The target was a GerMN domain-containing protein from Teretinema zuelzerae. Its site combined helices, a strand and loops, presenting a hydrophobic patch bordered by charged side chains. The binder was a nanobody, numbered here sequentially along its chain. All structures and binding outcomes came from computational prediction, and none was measured.

Target sequence: MKTLDEQFTLYVEELVLGPMEPGLKPLFNRGTRILRSFVRGKDAYIDLSSEALLPEAGIPDFPTARDIFKKNVCTNFRNIAKIYLYIEGVEVFGGDAPRNAQVQTEKR

Starting nanobody: QVQLVESGGGLVQAGGSLRLSCAASGFTVSNAFMHWYRQAPGKEREWVAAITAGSGLTHYADSVKGRFTISRDNAKNTVYLQMNSLKPEDTAVYYCNVIRGRDLPPPDSYWGQGTQVTVSS

In silico complex, binder last:
């Protein structure tokens, strides 16, 4: 049985290291490393090495990759409300739409 | 508001050097992820170099590694590209780019207007 942190870290490793499953795309430069990843309450924290900023043929640009990454995490971990992404310890913003925004209810 | 202004381009003979500047306003360069790109006529825009926020780690495209150096001067809020051993294939319009930080509005990145570099044989 895996804890939420363990499940989260395994999922993030799959996204960062490359597509191991159908429907997942490579998001980041192949040299990217996960420096830290963990969950606290409803918040997820991921720190990537600076290679994540580098372009590579066949991967999206960083703003697009960030948005896809955050959406995928929220889709697979419904208890996560906010994702904090860092590059070498410096926070990167954008792509913060919550997963539940796709549920069309008036009580949002 | 966010503005990036490139300068320092010009005509230079092969083997020569140029230093490009990207003066930034509306944000602090040491808190942002800064890049140089270039676009030669009839070609797609090509990434050249990057300097990260914070520690200032640098990365280079293979085609310029060892010849170009990206740096920044925080007091002047300016990023530089020192280009040495220039070749005719370095001829392009060079663009400065920033990826959105905390206080930058959409869009998620900003581009300068570019500066022309022409390397003659």
């Amino acid at each position: 049985m895996k804890t939420l942190d363990e499940q989260f870290t395994l999922y993030v490793e799959e996204l960062v290291l490359g597509p191991m499953e159908p429907g997942l795309k490579p998001l980041f430069n192949r040299g990217t490393r996960i420096l830290r990843s963990f969950v606290r309450g409803k918040d997820a924290y991921i720190d990537l090495s600076s290679e994540a900023l580098l372009p590579e043929a066949g991967i999206p640009d960083f703003p697009t990759a960030r948005d896809i990454f955050k959406k995928n995490v929220c889709t697979n971990f419904r208890n996560i409300a906010k994702i904090y992404l860092y590059i070498e310890g410096v926070e990167v913003f954008g792509g913060d739409a919550p997963r539940n925004a796709q549920v069309q209810t008036e009580k949002r | 508001q966010v503005q990036l202004v490139e300068s320092g381009g010009g005509l230079v003979q092969a083997g020569g050097s140029l230093r490009l500047s990207c003066a930034a306003s509306g944000f602090t360069v040491s808190n942002a992820f800064m890049h140089w790109y270039r676009q030669a006529p009839g070609k797609e825009r090509e990434w050249v170099a990057a300097i990260t926020a914070g520690s200032g780690l640098t990365h280079y495209a293979d085609s310029v590694k060892g010849r170009f150096t990206i740096s920044r001067d925080n007091a002047k809020n300016t990023v530089y590209l020192q280009m040495n051993s220039l070749k005719p294939e370095d001829t392009a319009v060079y663009y400065c780019n920033v990826i959105r930080g905390r206080d930058l509005p959409p869009p998620d990145s900003y581009w300068g207007q570019g500066t022309q570099v022409t390397v003659s044989s």

In the starting complex, nanobody Phe33 in CDR1 rested against target Leu53, Ile87, Val90 and Val92, while framework Trp47 covered target Leu54 and Pro55. Each mutant was built from and compared with the working design, the best one up to that point.

## Mutant 1: A53P

A53P was predicted to diminish binding. Nanobody Ala53 in CDR2 had lain against target Val90, and with proline no reliable complex emerged. Proline restricts the backbone and may have distorted the loop.

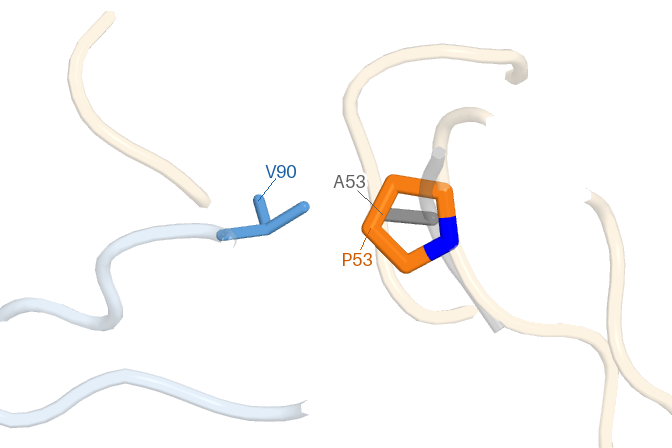
A53P beside target Val90, with the old side chain in gray, the new one in orange and target residues in blue. The close-ups each come from a single predicted structure, whose polar contacts are dashed; a bond that most other predictions lack is treated as absent in the text.

## Mutant 2: R100K

The R100K mutant was expected to be a weaker binder. Arg100 in CDR3 had only grazed target Val92, Phe93 and Gly94, yet the lysine version could not be placed with confidence. Such faint contacts did not explain the loss.

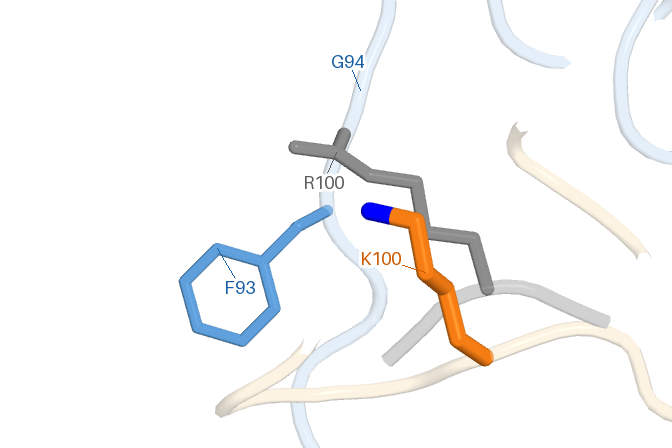
R100K near target Phe93 and Gly94, with the mutant overlaid on the earlier pose.

## Mutant 3: H35M and A50M

Together, H35M and A50M were predicted to boost binding. His35 in CDR1 had hardly reached target Leu53, and Ala50 in CDR2 had only brushed target Leu54. In a shifted pose, Met35 pressed against that Leu53, and Met50 against target Ser50, Leu53 and Leu54. The flexible, nonpolar methionines probably filled space over the leucines. This mutant became the working design.

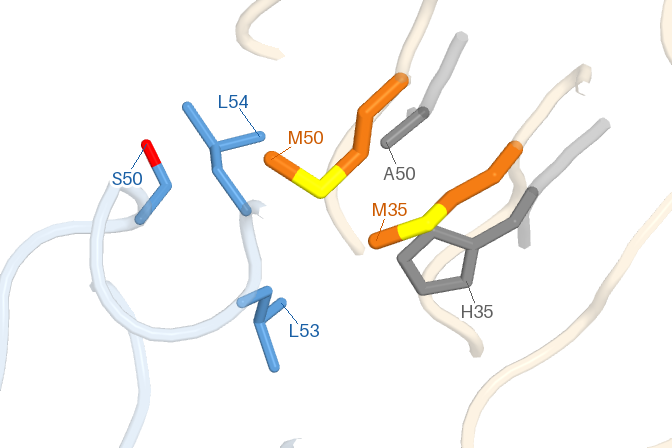
H35M and A50M with target Ser50, Leu53 and Leu54.

## Mutant 4: T52Y and R100K

With T52Y and R100K, the nanobody was predicted to bind far worse. Thr52 in CDR2 had skimmed target Ser50, while Arg100 now lay on target Phe93, near the like charge of Arg66. No dependable pose remained. Tyrosine may have crowded the interface, but R100K had already been unfavorable alone.

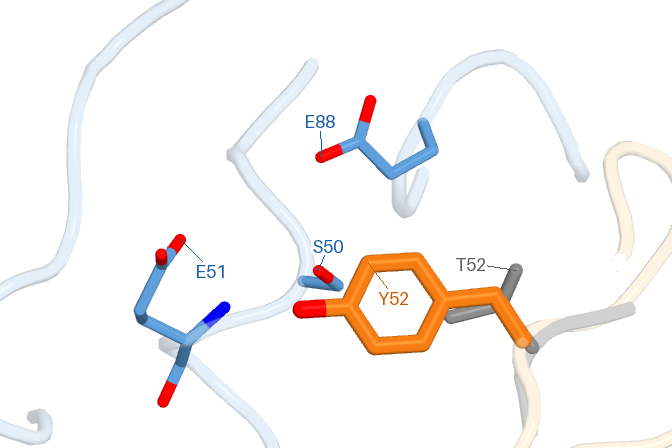
T52Y near target Ser50, Glu51 and Glu88, with the mutant overlaid on the earlier pose.

## Mutant 5: A53F and G101F

Combining A53F with G101F was predicted to diminish binding. Phe53 kept alanine's contact with target Val90. In CDR3, Gly101 had lightly touched target Glu91 and Phe93, whereas Phe101 also settled on Val90. The pose moved, breaking the salt bridges from nanobody Arg102 to target Glu91 and from nanobody Asp108 to target Arg66. The added bulk may have displaced CDR3.

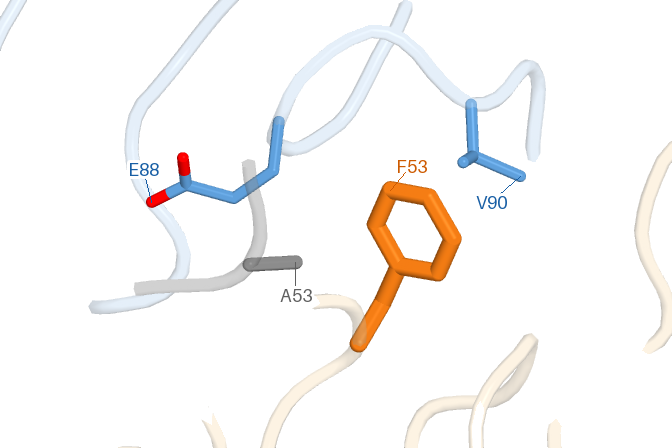
A53F beside target Glu88 and Val90.

## Mutant 6: F33Y and D108H

F33Y with D108H was expected to give a much weaker binder. Phe33 had occupied the hydrophobic patch, and Asp108 in CDR3 had touched target Pro63 and paired with Arg66. The mutant had no trustworthy pose. Adding a hydroxyl among nonpolar residues or removing the negative charge could each have been responsible.

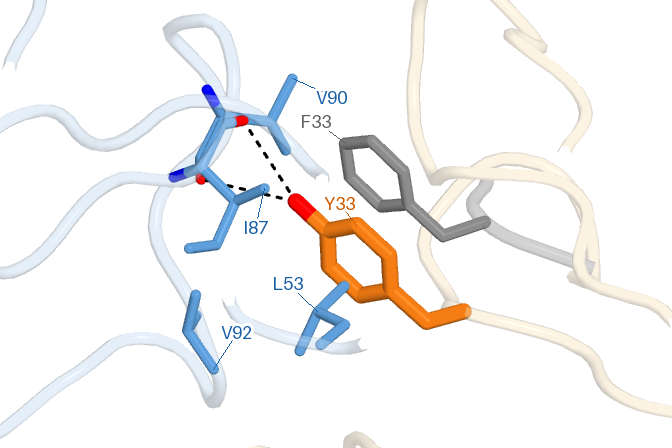
F33Y with target Leu53, Ile87, Val90 and Val92.

## Mutant 7: F33I and R102L

The pair F33I and R102L was predicted to diminish binding sharply. It removed the nanobody's aromatic ring from the patch and its positive charge from target Glu91, and no credible complex was obtained. Isoleucine may have covered the patch poorly, although the replacements were not separated.

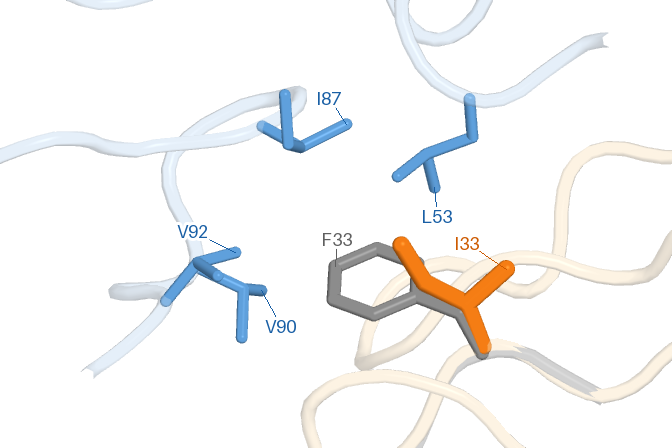
F33I with target Leu53, Ile87, Val90 and Val92, the mutant overlaid on the earlier pose.

## Mutant 8: H59L and R102K

A nanobody carrying H59L and R102K was predicted to bind worse. His59 in CDR2 had hydrogen-bonded to target Ser50 and touched Glu51 and Leu54, whereas Leu59 merely rested on Ser50 and Glu51. Lys102 still touched target Glu91, but a hydrogen bond between backbones replaced the salt bridge. The pose changed, and nanobody Arg100 left target Phe93. The lost histidine hydrogen bond was one plausible cause.

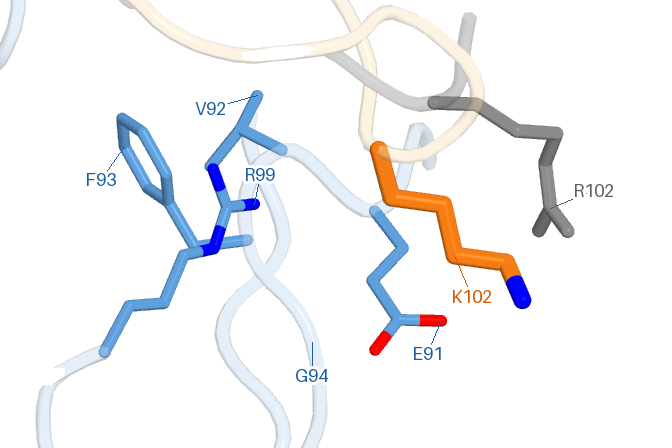
R102K near target Glu91, Val92, Phe93 and Gly94.

## Mutant 9: R102N

R102N was predicted to leave binding about the same. The salt bridge to target Glu91 disappeared, but Asn102 lay against target Phe93, formed a backbone-to-backbone hydrogen bond with Val92 and bonded to the backbone of Gly94. These contacts apparently compensated, suggesting that the charge was dispensable. The working design kept arginine.

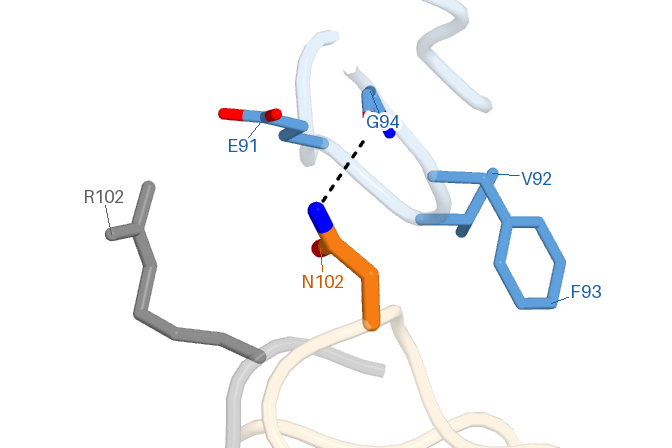
R102N with target Glu91, Val92, Phe93 and Gly94, the old binder overlaid on the new pose.

## Mutant 10: D108R

D108R was expected to make a weaker binder. Asp108 had contacted target Pro63 and formed a salt bridge with Arg66, while Arg108 only grazed target Phe93. Reversing the charge probably turned an attraction to Arg66 into repulsion.

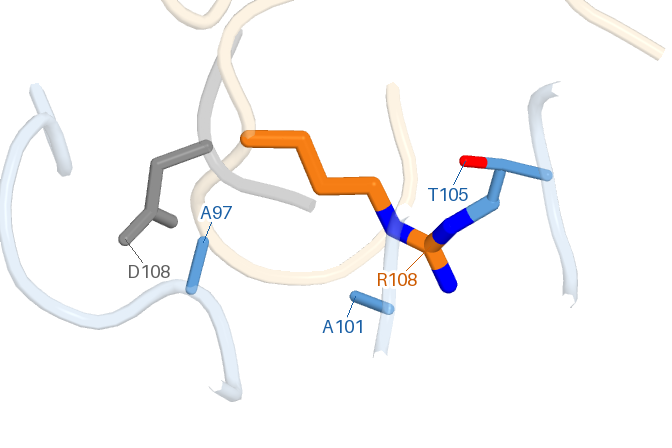
D108R near target Ala97, Ala101 and Thr105, with the old binder overlaid on the new pose.

## Mutant 11: F33V

F33V alone was predicted to diminish binding. Valine retained phenylalanine's contact with target Leu53 but lost Ile87, Val90 and Val92. The pose shifted, and a new backbone hydrogen bond between nanobody Arg100 and target Phe93 did not offset the loss. Valine seemed too small to span the patch.

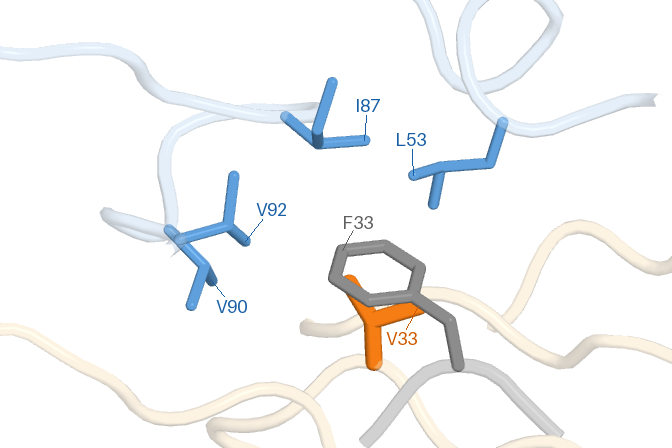
F33V with target Leu53, Ile87, Val90 and Val92.

## Mutant 12: F33G and A53M

The mutant with F33G and A53M was predicted to bind much worse. Glycine left no side chain to cover the patch, and methionine added bulk where alanine had met target Val90. No convincing pose was found. Losing the ring was a likely contributor, given F33V, though methionine may also have mattered.

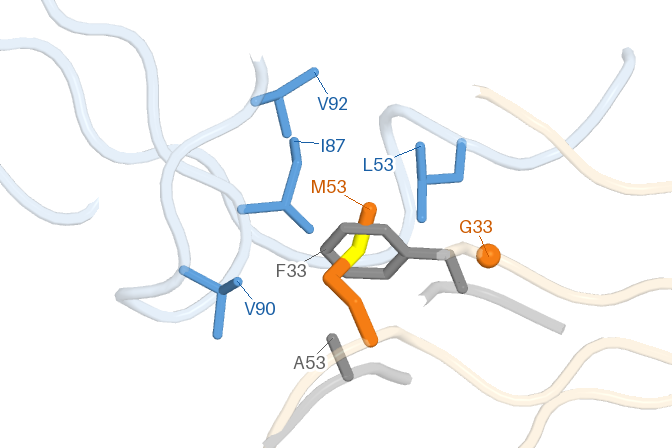
F33G and A53M with target Leu53, Ile87, Val90 and Val92.

## Mutant 13: L57K

L57K was predicted to boost binding. Leu57 in CDR2 had made only glancing contact with target Ser50 and Glu88, whereas lysine formed a salt bridge with Glu88. A long, positive side chain appeared to suit this acidic spot, despite target Arg33 nearby. The replacement joined the working design.

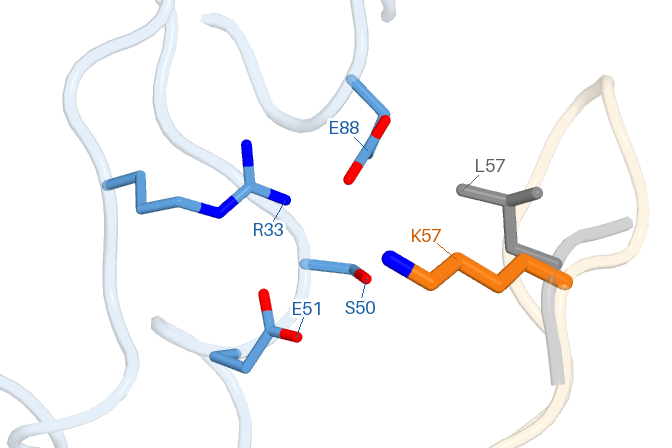
L57K among target Arg33, Ser50, Glu51 and Glu88.

## Mutant 14: M50A

The reversion M50A was expected to yield a weaker binder. Met50 had covered target Ser50, Leu53 and Leu54, but alanine scarcely reached Leu54, and the pose moved. This isolated a contribution from nanobody Met50, probably through filling space, while that of Met35 remained untested alone.

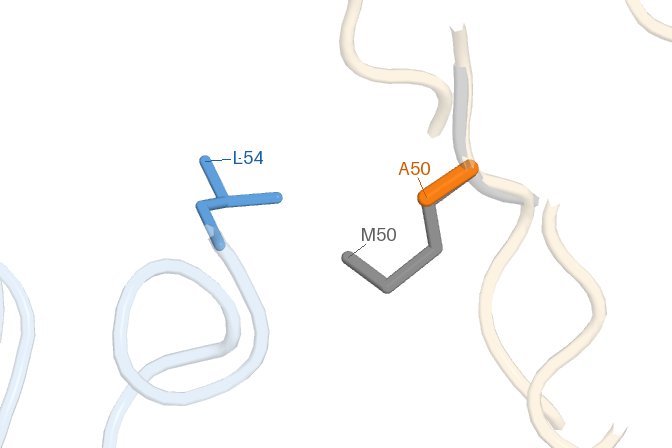
M50A beside target Leu54, with the old binder overlaid on the new pose.

## Mutant 15: I99L and S109N

With I99L and S109N in CDR3, the nanobody was predicted to bind better. Ile99 had rested on target Phe93, and leucine extended this to target Leu53, Phe62 and Val92. Ser109 had made no consistent contact, and Asn109 only brushed target Pro63. Leucine's different branching may have fitted the hydrophobic surface better, but neither replacement was tested alone. Both entered the working design.

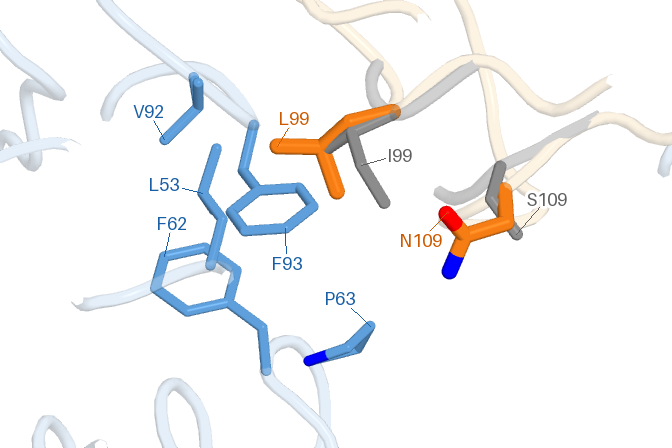
I99L and S109N with target Leu53, Phe62, Pro63, Val92 and Phe93, the old binder overlaid on the new pose.

## Mutant 16: N109I and Y110T

N109I with Y110T was predicted to diminish binding greatly. Ile109 lost asparagine's faint contact with target Pro63, and neither tyrosine nor threonine at nanobody position 110 engaged the target consistently. The pose nevertheless changed, separating nanobody Met35 from target Leu53 and nanobody Leu99 from target Phe93. The effect was probably indirect, perhaps through the shape of CDR3.

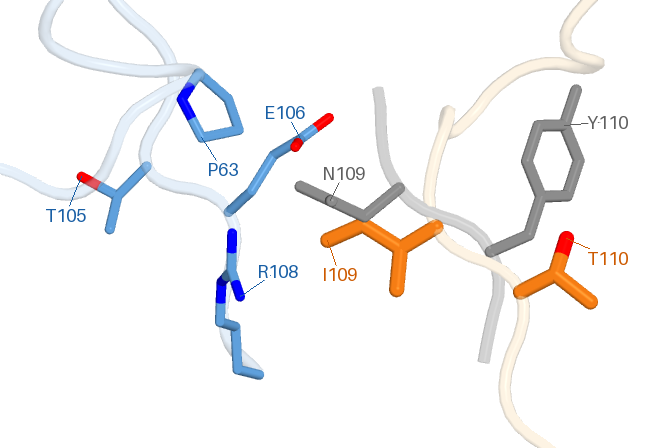
N109I and Y110T near target Pro63, Thr105, Glu106 and Arg108.

## Mutant 17: R102Y and D108K

R102Y and D108K were expected to produce a far weaker binder. Tyr102 only skimmed target Glu91, arginine's salt-bridge partner. Lys108 made no lasting contact, whereas aspartate had engaged target Pro63, Phe93 and Arg66. The pose shifted, again pulling nanobody Met35 off target Leu53 and nanobody Leu99 off target Phe93. As with D108R, charge reversal probably contributed.

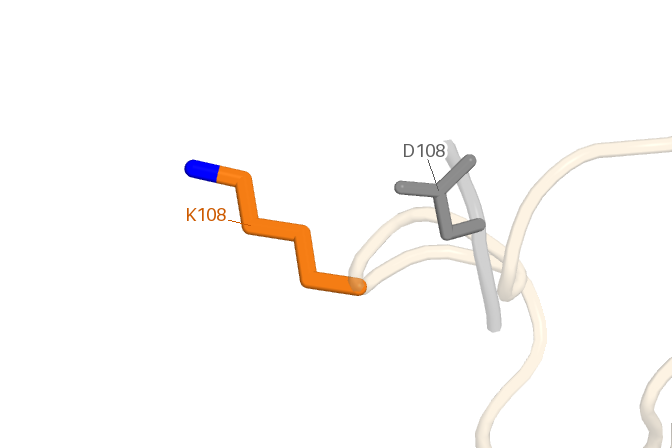
D108K, with the old binder overlaid on the new pose and no target residue close enough to be drawn.

## Final design

The best design was mutant 15, carrying H35M, A50M, L57K, I99L and S109N. It was predicted to bind far better than the starting nanobody, with moderate confidence in the modelled interface.

Final nanobody: QVQLVESGGGLVQAGGSLRLSCAASGFTVSNAFMMWYRQAPGKEREWVAMITAGSGKTHYADSVKGRFTISRDNAKNTVYLQMNSLKPEDTAVYYCNVLRGRDLPPPDNYWGQGTQVTVSS

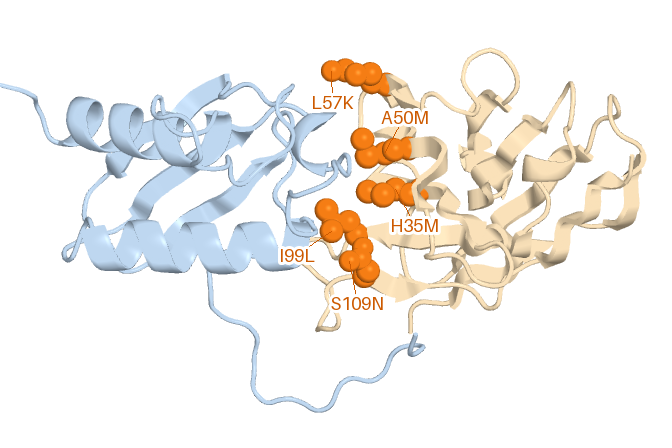
The final complex, with the target in pale blue, the binder in pale orange and side chains that differ from the start as orange spheres.

The predictions favored broad nonpolar coverage of the target's hydrophobic patch. Nanobody Phe33 spanned target Leu53, Ile87, Val90 and Val92, supported by Met35 and Met50 on target Leu53, Trp47 on target Leu54 and Pro55, and Leu99 reaching target Phe62 and Phe93. Around this core, they favored a positive side chain at nanobody position 57 for target Glu88 and a negative one at 108 for target Arg66. The best design also kept His59 bonded to target Ser50 and Arg100 against target Phe93, while position 102 accepted arginine or asparagine.

The predictions disfavored shrinking nanobody residues 33 or 50, placing proline at 53 or lysine at 100, and putting a positive charge at 108. Bulkier residues at 52, 53 or 101, tyrosine at 33 and the joint change at 109 and 110 also fared poorly, although these were seen only in combinations.